# Mutating a helical minibinder against a DUF1330 protein

The target, a bacterial DUF1330 domain-containing protein: MSSAYIIASVTVTNPEQYEDYRRLSTQAMQVHGAEVCVRGGRVEVLEGDWNPGRTVVLKFPTMEAARAFYESAEYQQAKAARLGAAVMRMVCVEGV

The starting binder, 84 residues long: DKEKVKILSKMIKIVFAMQIIVIKAELAVKKDDKLDKAEKKEKLNFLKKMFNALSKIEDALEKAKDKAERKVEKEEKKKKKNHN

Folding the sequences together gives this model.
């Protein structure tokens, strides 16, 4: 079974409100077995005219697990908490 | 130097591990049938404050690590320039 990754690019617009999302999304990660590979580390753009911003990479055992995490009640509560506090670009990608 | 970057990286991992412990405690409080509503509210509020304080510490550590990494990069460029 191939692993899967959720990769997120985040621009935080309200840091105090975003802290609720940090807490709730971390709860969802614990409940759903997400492995945190990258969480807000330094980003260097090596090529291309783009700004990824704050980057998060989560690893899951399967694409199904990653989708279940995103669609879970726990994550959706976190998503609601970040409404108006960040601009989020997020994908789910199958690994090798 | 490179040693400072390594120490800061370890500290950041420890802070995140502490946040995971706080999250597990929050989940345990939510499941605890021996606590009344007022006790749960107080414990969860305290744990939320602990998580937020750890987040601020992590942000400060990440900033310090970034500064240390830039210093190492500058010194490596200086060494390469002087080694002609």
């Amino acid at each position: 079974m191939s692993s899967a990754y959720i990769i997120a690019s985040v621009t935080v617009t309200n840091p105090e409100q975003y802290e609720d999302y940090r807490r709730l999304s971390t709860q969802a990660m614990q409940v759903h077995g997400a492995e945190v590979c990258v969480r807000g580390g330094r980003v260097e753009v090596l090529e291309g005219d783009w700004n990824p911003g704050r980057t998060v990479v989560l690893k899951f055992p399967t694409m199904e697990a990653a989708r279940a995490f995103y669609e879970s009640a726990e994550y959706q509560q976190a998503k609601a908490a970040r409404l108006g506090a960040a601009v989020m670009r997020m994908v789910c990608v199958e690994g090798v | 130097d490179k040693e400072k970057v390594k120490i800061l990286s370890k500290m950041i991992k420890i802070v995140f591990a502490m946040q995971i412990i706080v999250i597990k405690a929050e989940l345990a409080v939510k499941k605890d049938d021996k606590l009344d509503k007022a006790e749960k509210k107080e414990k969860l509020n305290f744990l939320k404050k602990m998580f937020n304080a750890l987040s601020k510490i992590e942000d400060a550590l990440e900033k310090a690590k970034d500064k240390a990494e830039r210093k190492v990069e500058k010194e490596e460029k200086k060494k390469k320039k002087n080694h002609n």

The site on the target combines a helical stretch from E19 to V31, strand residues V36 and R39, and loop residues G40 and R42. Two binder helices lie across it: the first carries F16, I20, I23, E26 and L27, and the second K48, F51, S55, E58 and E73.

None of these binders has been made or tested; all structures and binding effects are predicted. Each candidate is built from the running best, initially the starting binder, and compared with it.

## Around the target's R22, R23 and R39

The first candidate changes E to D at position 26, L to I at position 27 and E to R at position 58. Probably, the prediction says, this leaves the binder holding the target far less tightly. No reliable pose emerges. Binder E58 originally forms salt bridges with target R22 and R39, so an arginine here plausibly turns attraction into repulsion.

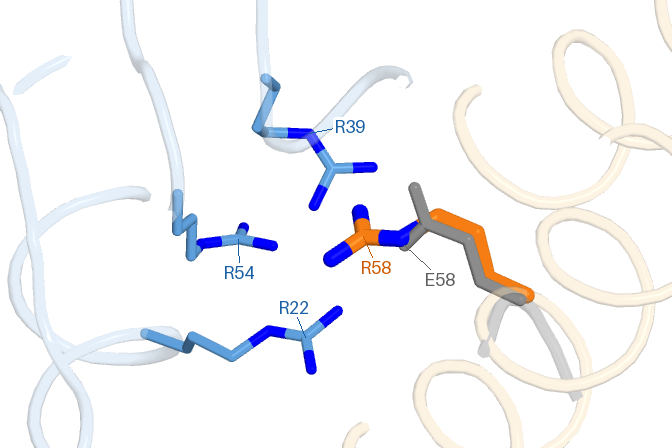
E to R at position 58, laid onto the earlier pose near target R22, R39 and R54, with the old side chain gray, the new one orange and target residues blue. Each close-up shows one of several predicted models, with close polar atoms joined by dashes; the discussion ignores those that don't recur across predictions.

The next combines E to D at position 26, S to N at position 55 and E to Q at position 58. Taken together, these may well weaken predicted binding. The shorter D26 keeps a hydrogen bond to target Q27 but loses the salt bridge to R23. N55 gives up serine's hydrogen bond to target E19, and neutral Q58 offers R22 a hydrogen bond in place of the salt bridges.

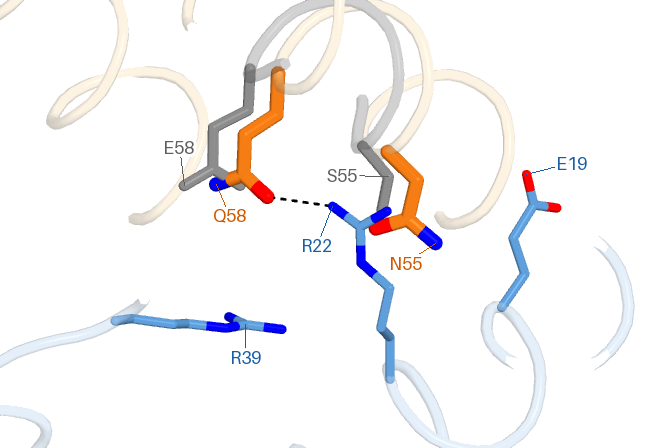
S to N at position 55 and E to Q at position 58, with target E19, R22 and R39.

F to Y at position 16, D to A at position 59 and E to Q at position 62: predicted binding holds steady, and the running best stays. Y16 rests against target R39 but no longer V36. A59 loses both a salt bridge to target R22 and an unfavorable approach to E19, which may cancel out. Position 62 had little contact to lose.

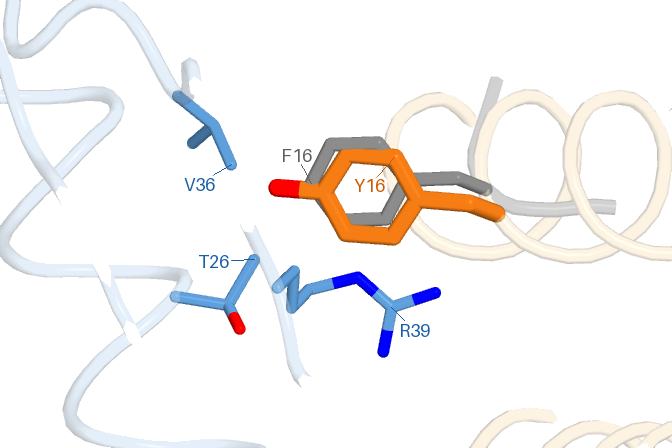
F to Y at position 16, with target T26, V36 and R39.

Changing Q to W at position 19 and E to W at position 58 seems to hurt modelled binding badly. The binder finds no dependable placement. Its Q19 only grazed target R39, perhaps leaving little room for tryptophan, and W58 cannot supply the negative charge that paired with the arginines.

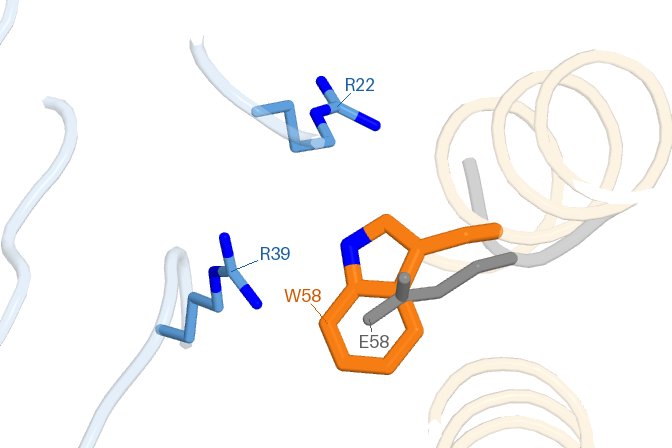
E to W at position 58, with target R22 and R39.

With E to W at position 26 and L to A at position 27, the binder probably holds on far less tightly in the model. Its position becomes uncertain. Tryptophan removes the acid that paired with target R23, and alanine is likely too short to replace leucine against target V31.

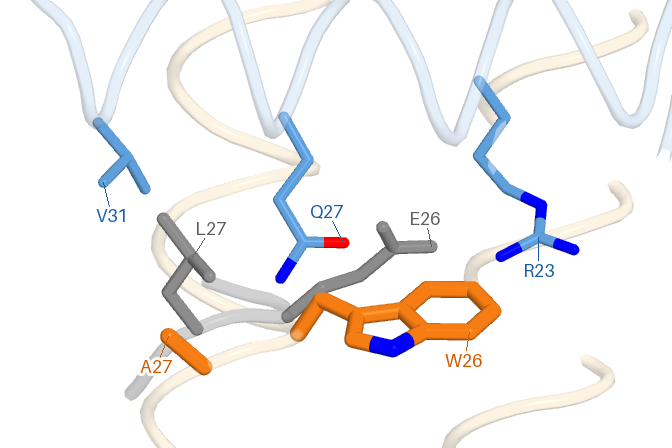
E to W at position 26 and L to A at position 27, with target R23, Q27 and V31.

## The R42 loop and the target's helical face

The candidate with K to D at position 13 and D to T at position 66 may well bind more tightly, by prediction, and becomes the running best. Neither position touches the target consistently, before or after. Binder E69 now leans against target R42, but the contacts do not really explain the gain.

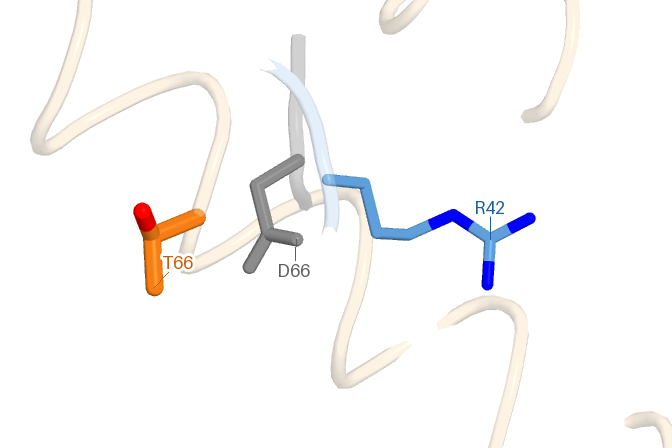
D to T at position 66, with target R42.

K to Y at position 48 and F to R at position 51: computed binding deteriorates sharply. The binder adopts a different pose, with Y48 against target R42 and E44, and R51 hydrogen bonding to the backbone of target G40, G41 and G53. F51 had lain across target R22, R23 and T26. Arginine stems make a good bed for an aromatic ring, whereas another positive charge is probably unwelcome there.

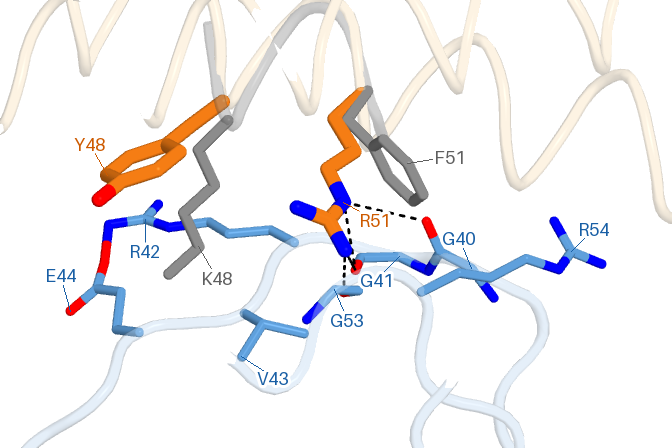
K to Y at position 48 and F to R at position 51, with the old binder laid onto the new pose near target G40 to E44, G53 and R54.

Mutating I to P at position 20, I to L at position 23 and K to Y at position 24 appears very damaging to predicted binding. No trustworthy pose remains. Binder I20 had rested on target Q30, and I23 on T26, Q27 and Q30. Proline lacks the backbone hydrogen a helix needs, making it the likeliest cause.

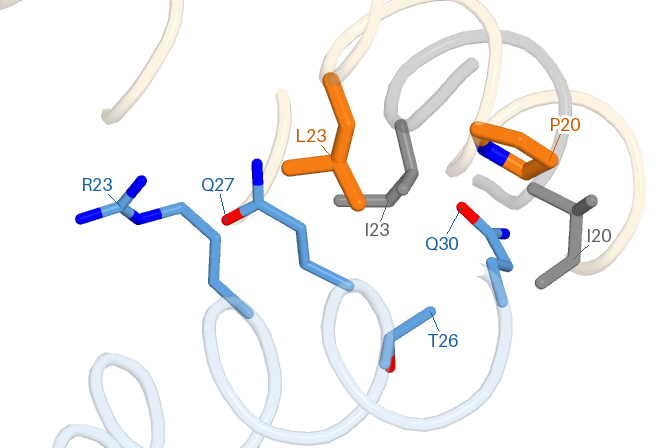
I to P at position 20 and I to L at position 23, with target R23, T26, Q27 and Q30.

F to Y at position 16, N to T at position 52 and A to E at position 64 probably leave modelled binding about as tight as before, so none is kept. Y16 again contacts target R39 without V36. T52 touches target E19 as asparagine did, and position 64 stays clear of the target.

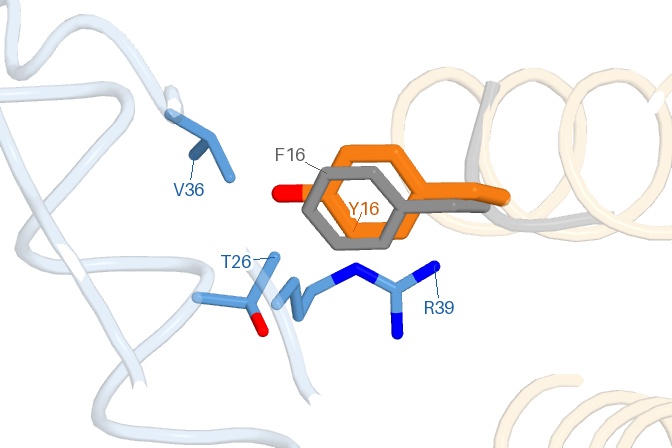
F to Y at position 16, with target T26, V36 and R39.

Another candidate pairs N to T at position 52 and A to E at position 64 with E to D at position 73. As a whole, it may well improve predicted binding, and it becomes the running best. T52 only brushes target E19. In the preceding best, E73 scarcely reaches target R42, whereas D73 forms a salt bridge with it. That is a plausible source of the gain, though the mutation is never tried alone.

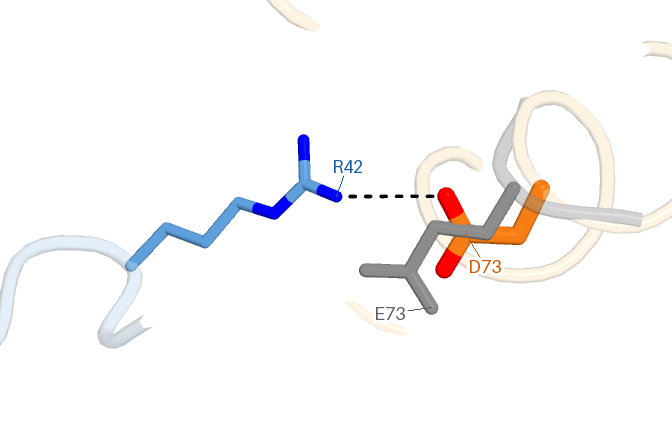
E to D at position 73, with target R42.

## Beside the target's V36, R39 and G40

F to M at position 16, E to Q at position 62 and T to V at position 66: predicted binding falls steeply. M16 keeps target R39 but loses V36, and binder L27 parts from target V31. V66 gains contact with target R42, while Q62 remains peripheral. Tyrosine at 16 lost V36 without a net penalty, so the missing ring may matter more.

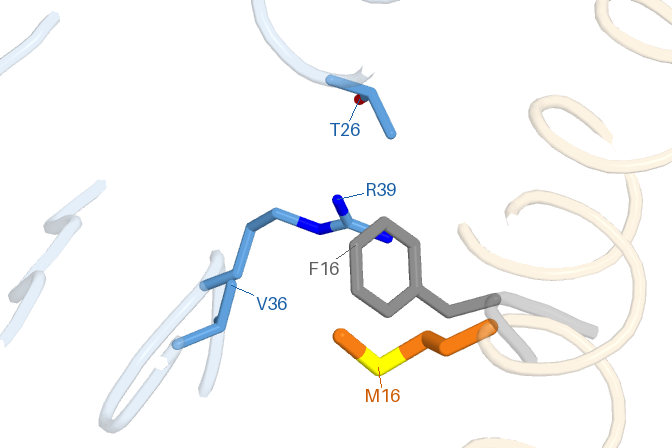
F to M at position 16, with target T26, V36 and R39.

Changing I to L at position 12, F to Y at position 16 and E to Y at position 62 seems to hurt computed binding. Yet Y16 keeps target V36 and R39, Y62 settles against target G40 and R54, and L12 stays out of contact. Binder F51 loses target T26, but that also happened in an earlier neutral candidate, so the cause is unclear.

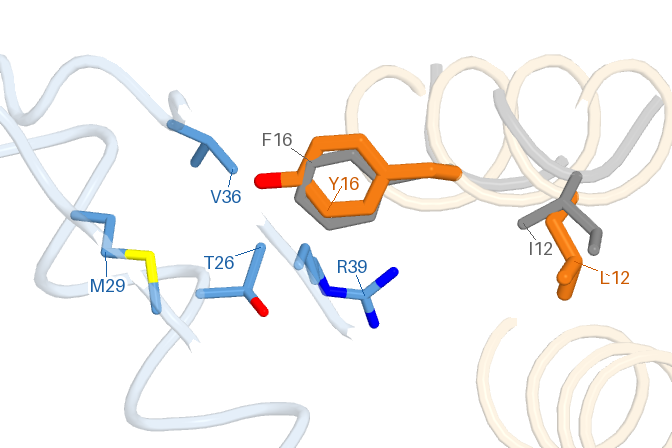
F to Y at position 16 and I to L at position 12, with target T26, M29, V36 and R39.

I to Q at position 20 and E to P at position 62 probably leave the binder far weaker in the prediction. The model cannot place it with confidence. Polar glutamine replaces the hydrophobic contact with target Q30, and proline may distort the binder's second helix. Either could be responsible.

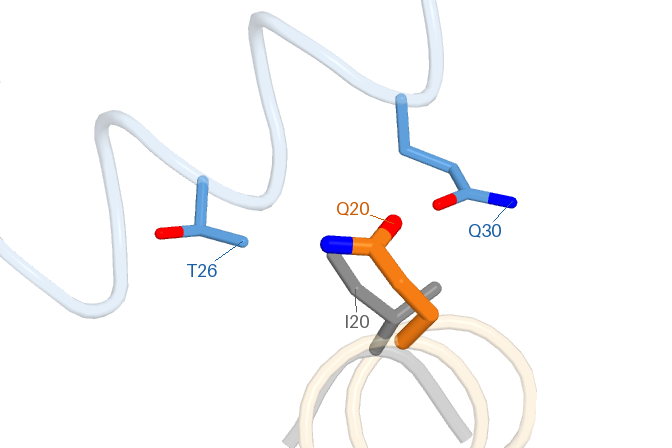
I to Q at position 20, with target T26 and Q30.

## The target's helix and neighboring arginines

The candidate with E to R at position 26 and E to L at position 58 may well bind much less tightly, as modelled. It has no settled pose. Binder E26 only skims target R23 and Q27 in the running best, but arginine would bring like charges together there. Leucine at 58 cannot form salt bridges with target R22 and R39.

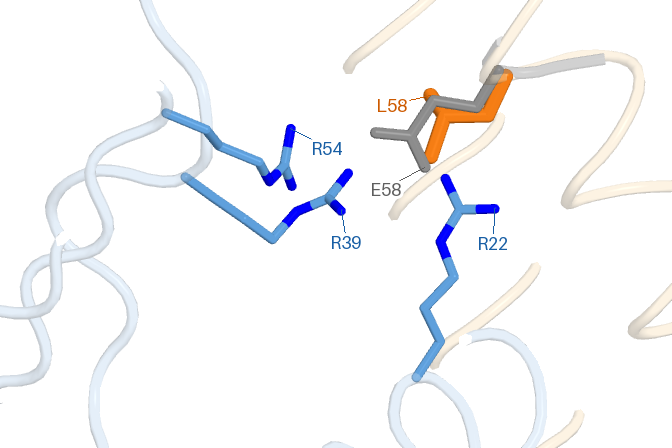
E to L at position 58, laid onto the earlier pose near target R22, R39 and R54.

L to Y at position 27 and S to N at position 55: predicted binding deteriorates greatly. Y27 still meets target V31 and adds a hydrogen bond to the backbone of Q27. N55 hydrogen bonds to target R22 instead of E19. Both candidates with N55 lose that E19 bond, which may be worth more than the new ones.

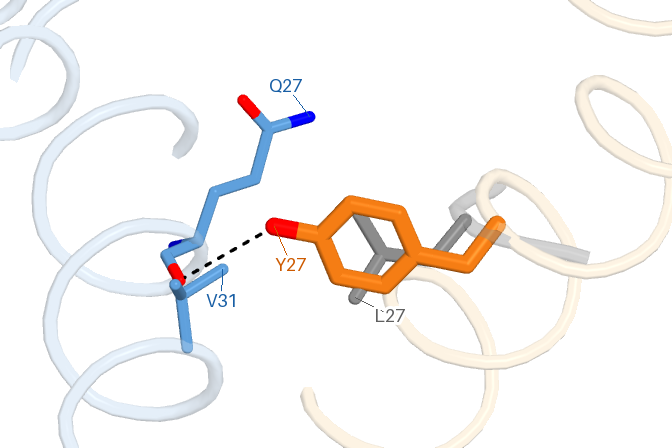
L to Y at position 27, with target Q27 and V31.

Mutating E to D at position 26, E to R at position 62 and E to R at position 69 seems to hurt modelled binding severely. D26 retains only a light touch on target Q27. R62 hydrogen bonds to the backbone of target R39 but sits near its positive charge, and R69 likewise approaches target R42. Repulsion is a reasonable explanation.

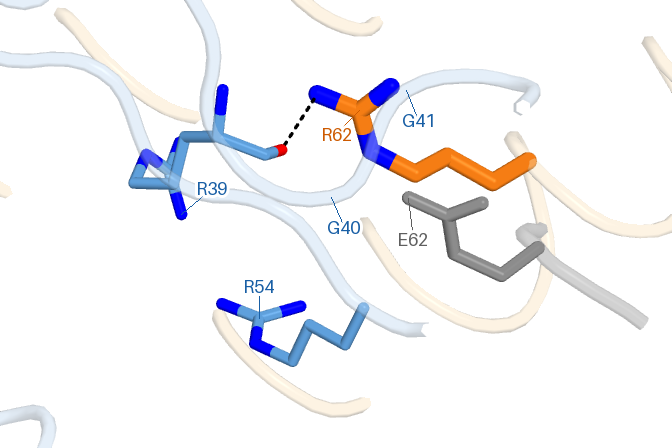
E to R at position 62, with target R39, G40, G41 and R54.

I to V at position 23, K to M at position 30 and E to A at position 42 probably tighten predicted binding, and all are carried forward. The smaller V23 preserves contact with target T26, Q27 and Q30. M30 grazes target Q27, and A42 has no lasting contact. Elsewhere, binder E26 rests against target R23, K48 regains a salt bridge to target D20, and F51 reaches target E19. The helices may seat better, though no single mutation can be credited.

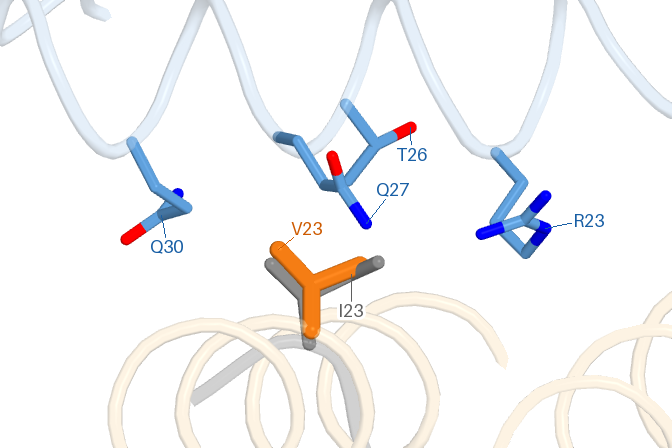
I to V at position 23, with target R23, T26, Q27 and Q30.

The candidate with F to Y at position 51, E to K at position 58 and D to E at position 73 may well lose much of its predicted binding strength. Y51 stays against target R22 and R23 and hydrogen bonds to T26 and the R22 backbone. However, K58 puts a positive charge beside R22, and E73 loses the salt bridge to target R42. These charge effects likely outweigh the added hydrogen bonds.

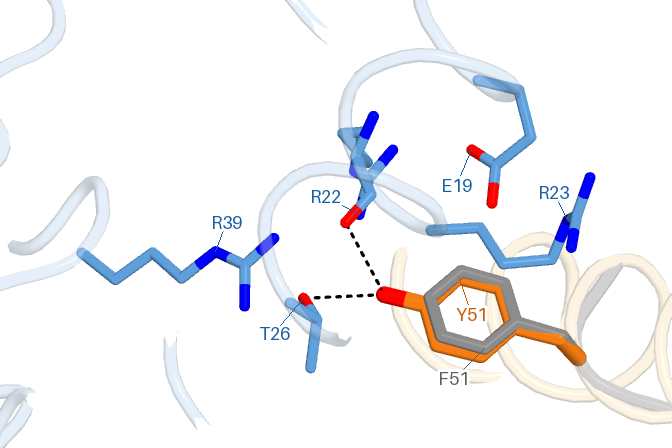
F to Y at position 51, with target E19, R22, R23, T26 and R39.

## The resulting binder

The best design overall: DKEKVKILSKMIDIVFAMQIIVVKAELAVMKDDKLDKAEKKAKLNFLKKMFTALSKIEDALEKEKTKAERKVDKEEKKKKKNHN

It differs from the start by D13, V23, M30, A42, T52, E64, T66 and D73. Its modelled interface is confident, and it is predicted to bind far better than the starting binder.

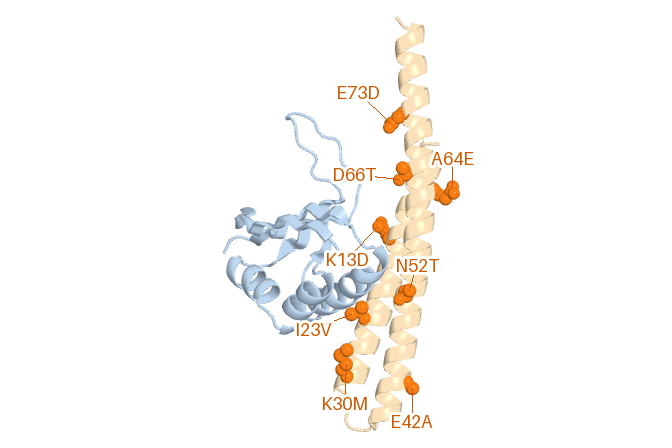
The final complex, with the target pale blue, the binder pale orange and the side chains that differ from the start as orange spheres.

## What this target wants

Because the mutations come in groups, these preferences are inferences. The predictions favor acids facing the target's arginines: binder E58 for R22 and R39, E26 for R23, and D73 for R42. Every candidate that replaces E58 or E26 fares worse, whereas D59 appears dispensable.

They also favor aromatic rings at binder positions 51 and 16, with phenylalanine retained at both, over target R22, R23 and T26 and over V36 and R39, respectively. Aliphatic I20, V23 and L27 cover the target's helix from T26 to V31. Small, polar S55 suits target E19, and K48 pairs with target D20.

The predictions argue against new positive charges at binder positions 26, 51, 58, 62 and 69, prolines within the helices, and tryptophans in place of the interface acids. They favor keeping the existing charge pairs and hydrophobic contacts while making modest changes around them.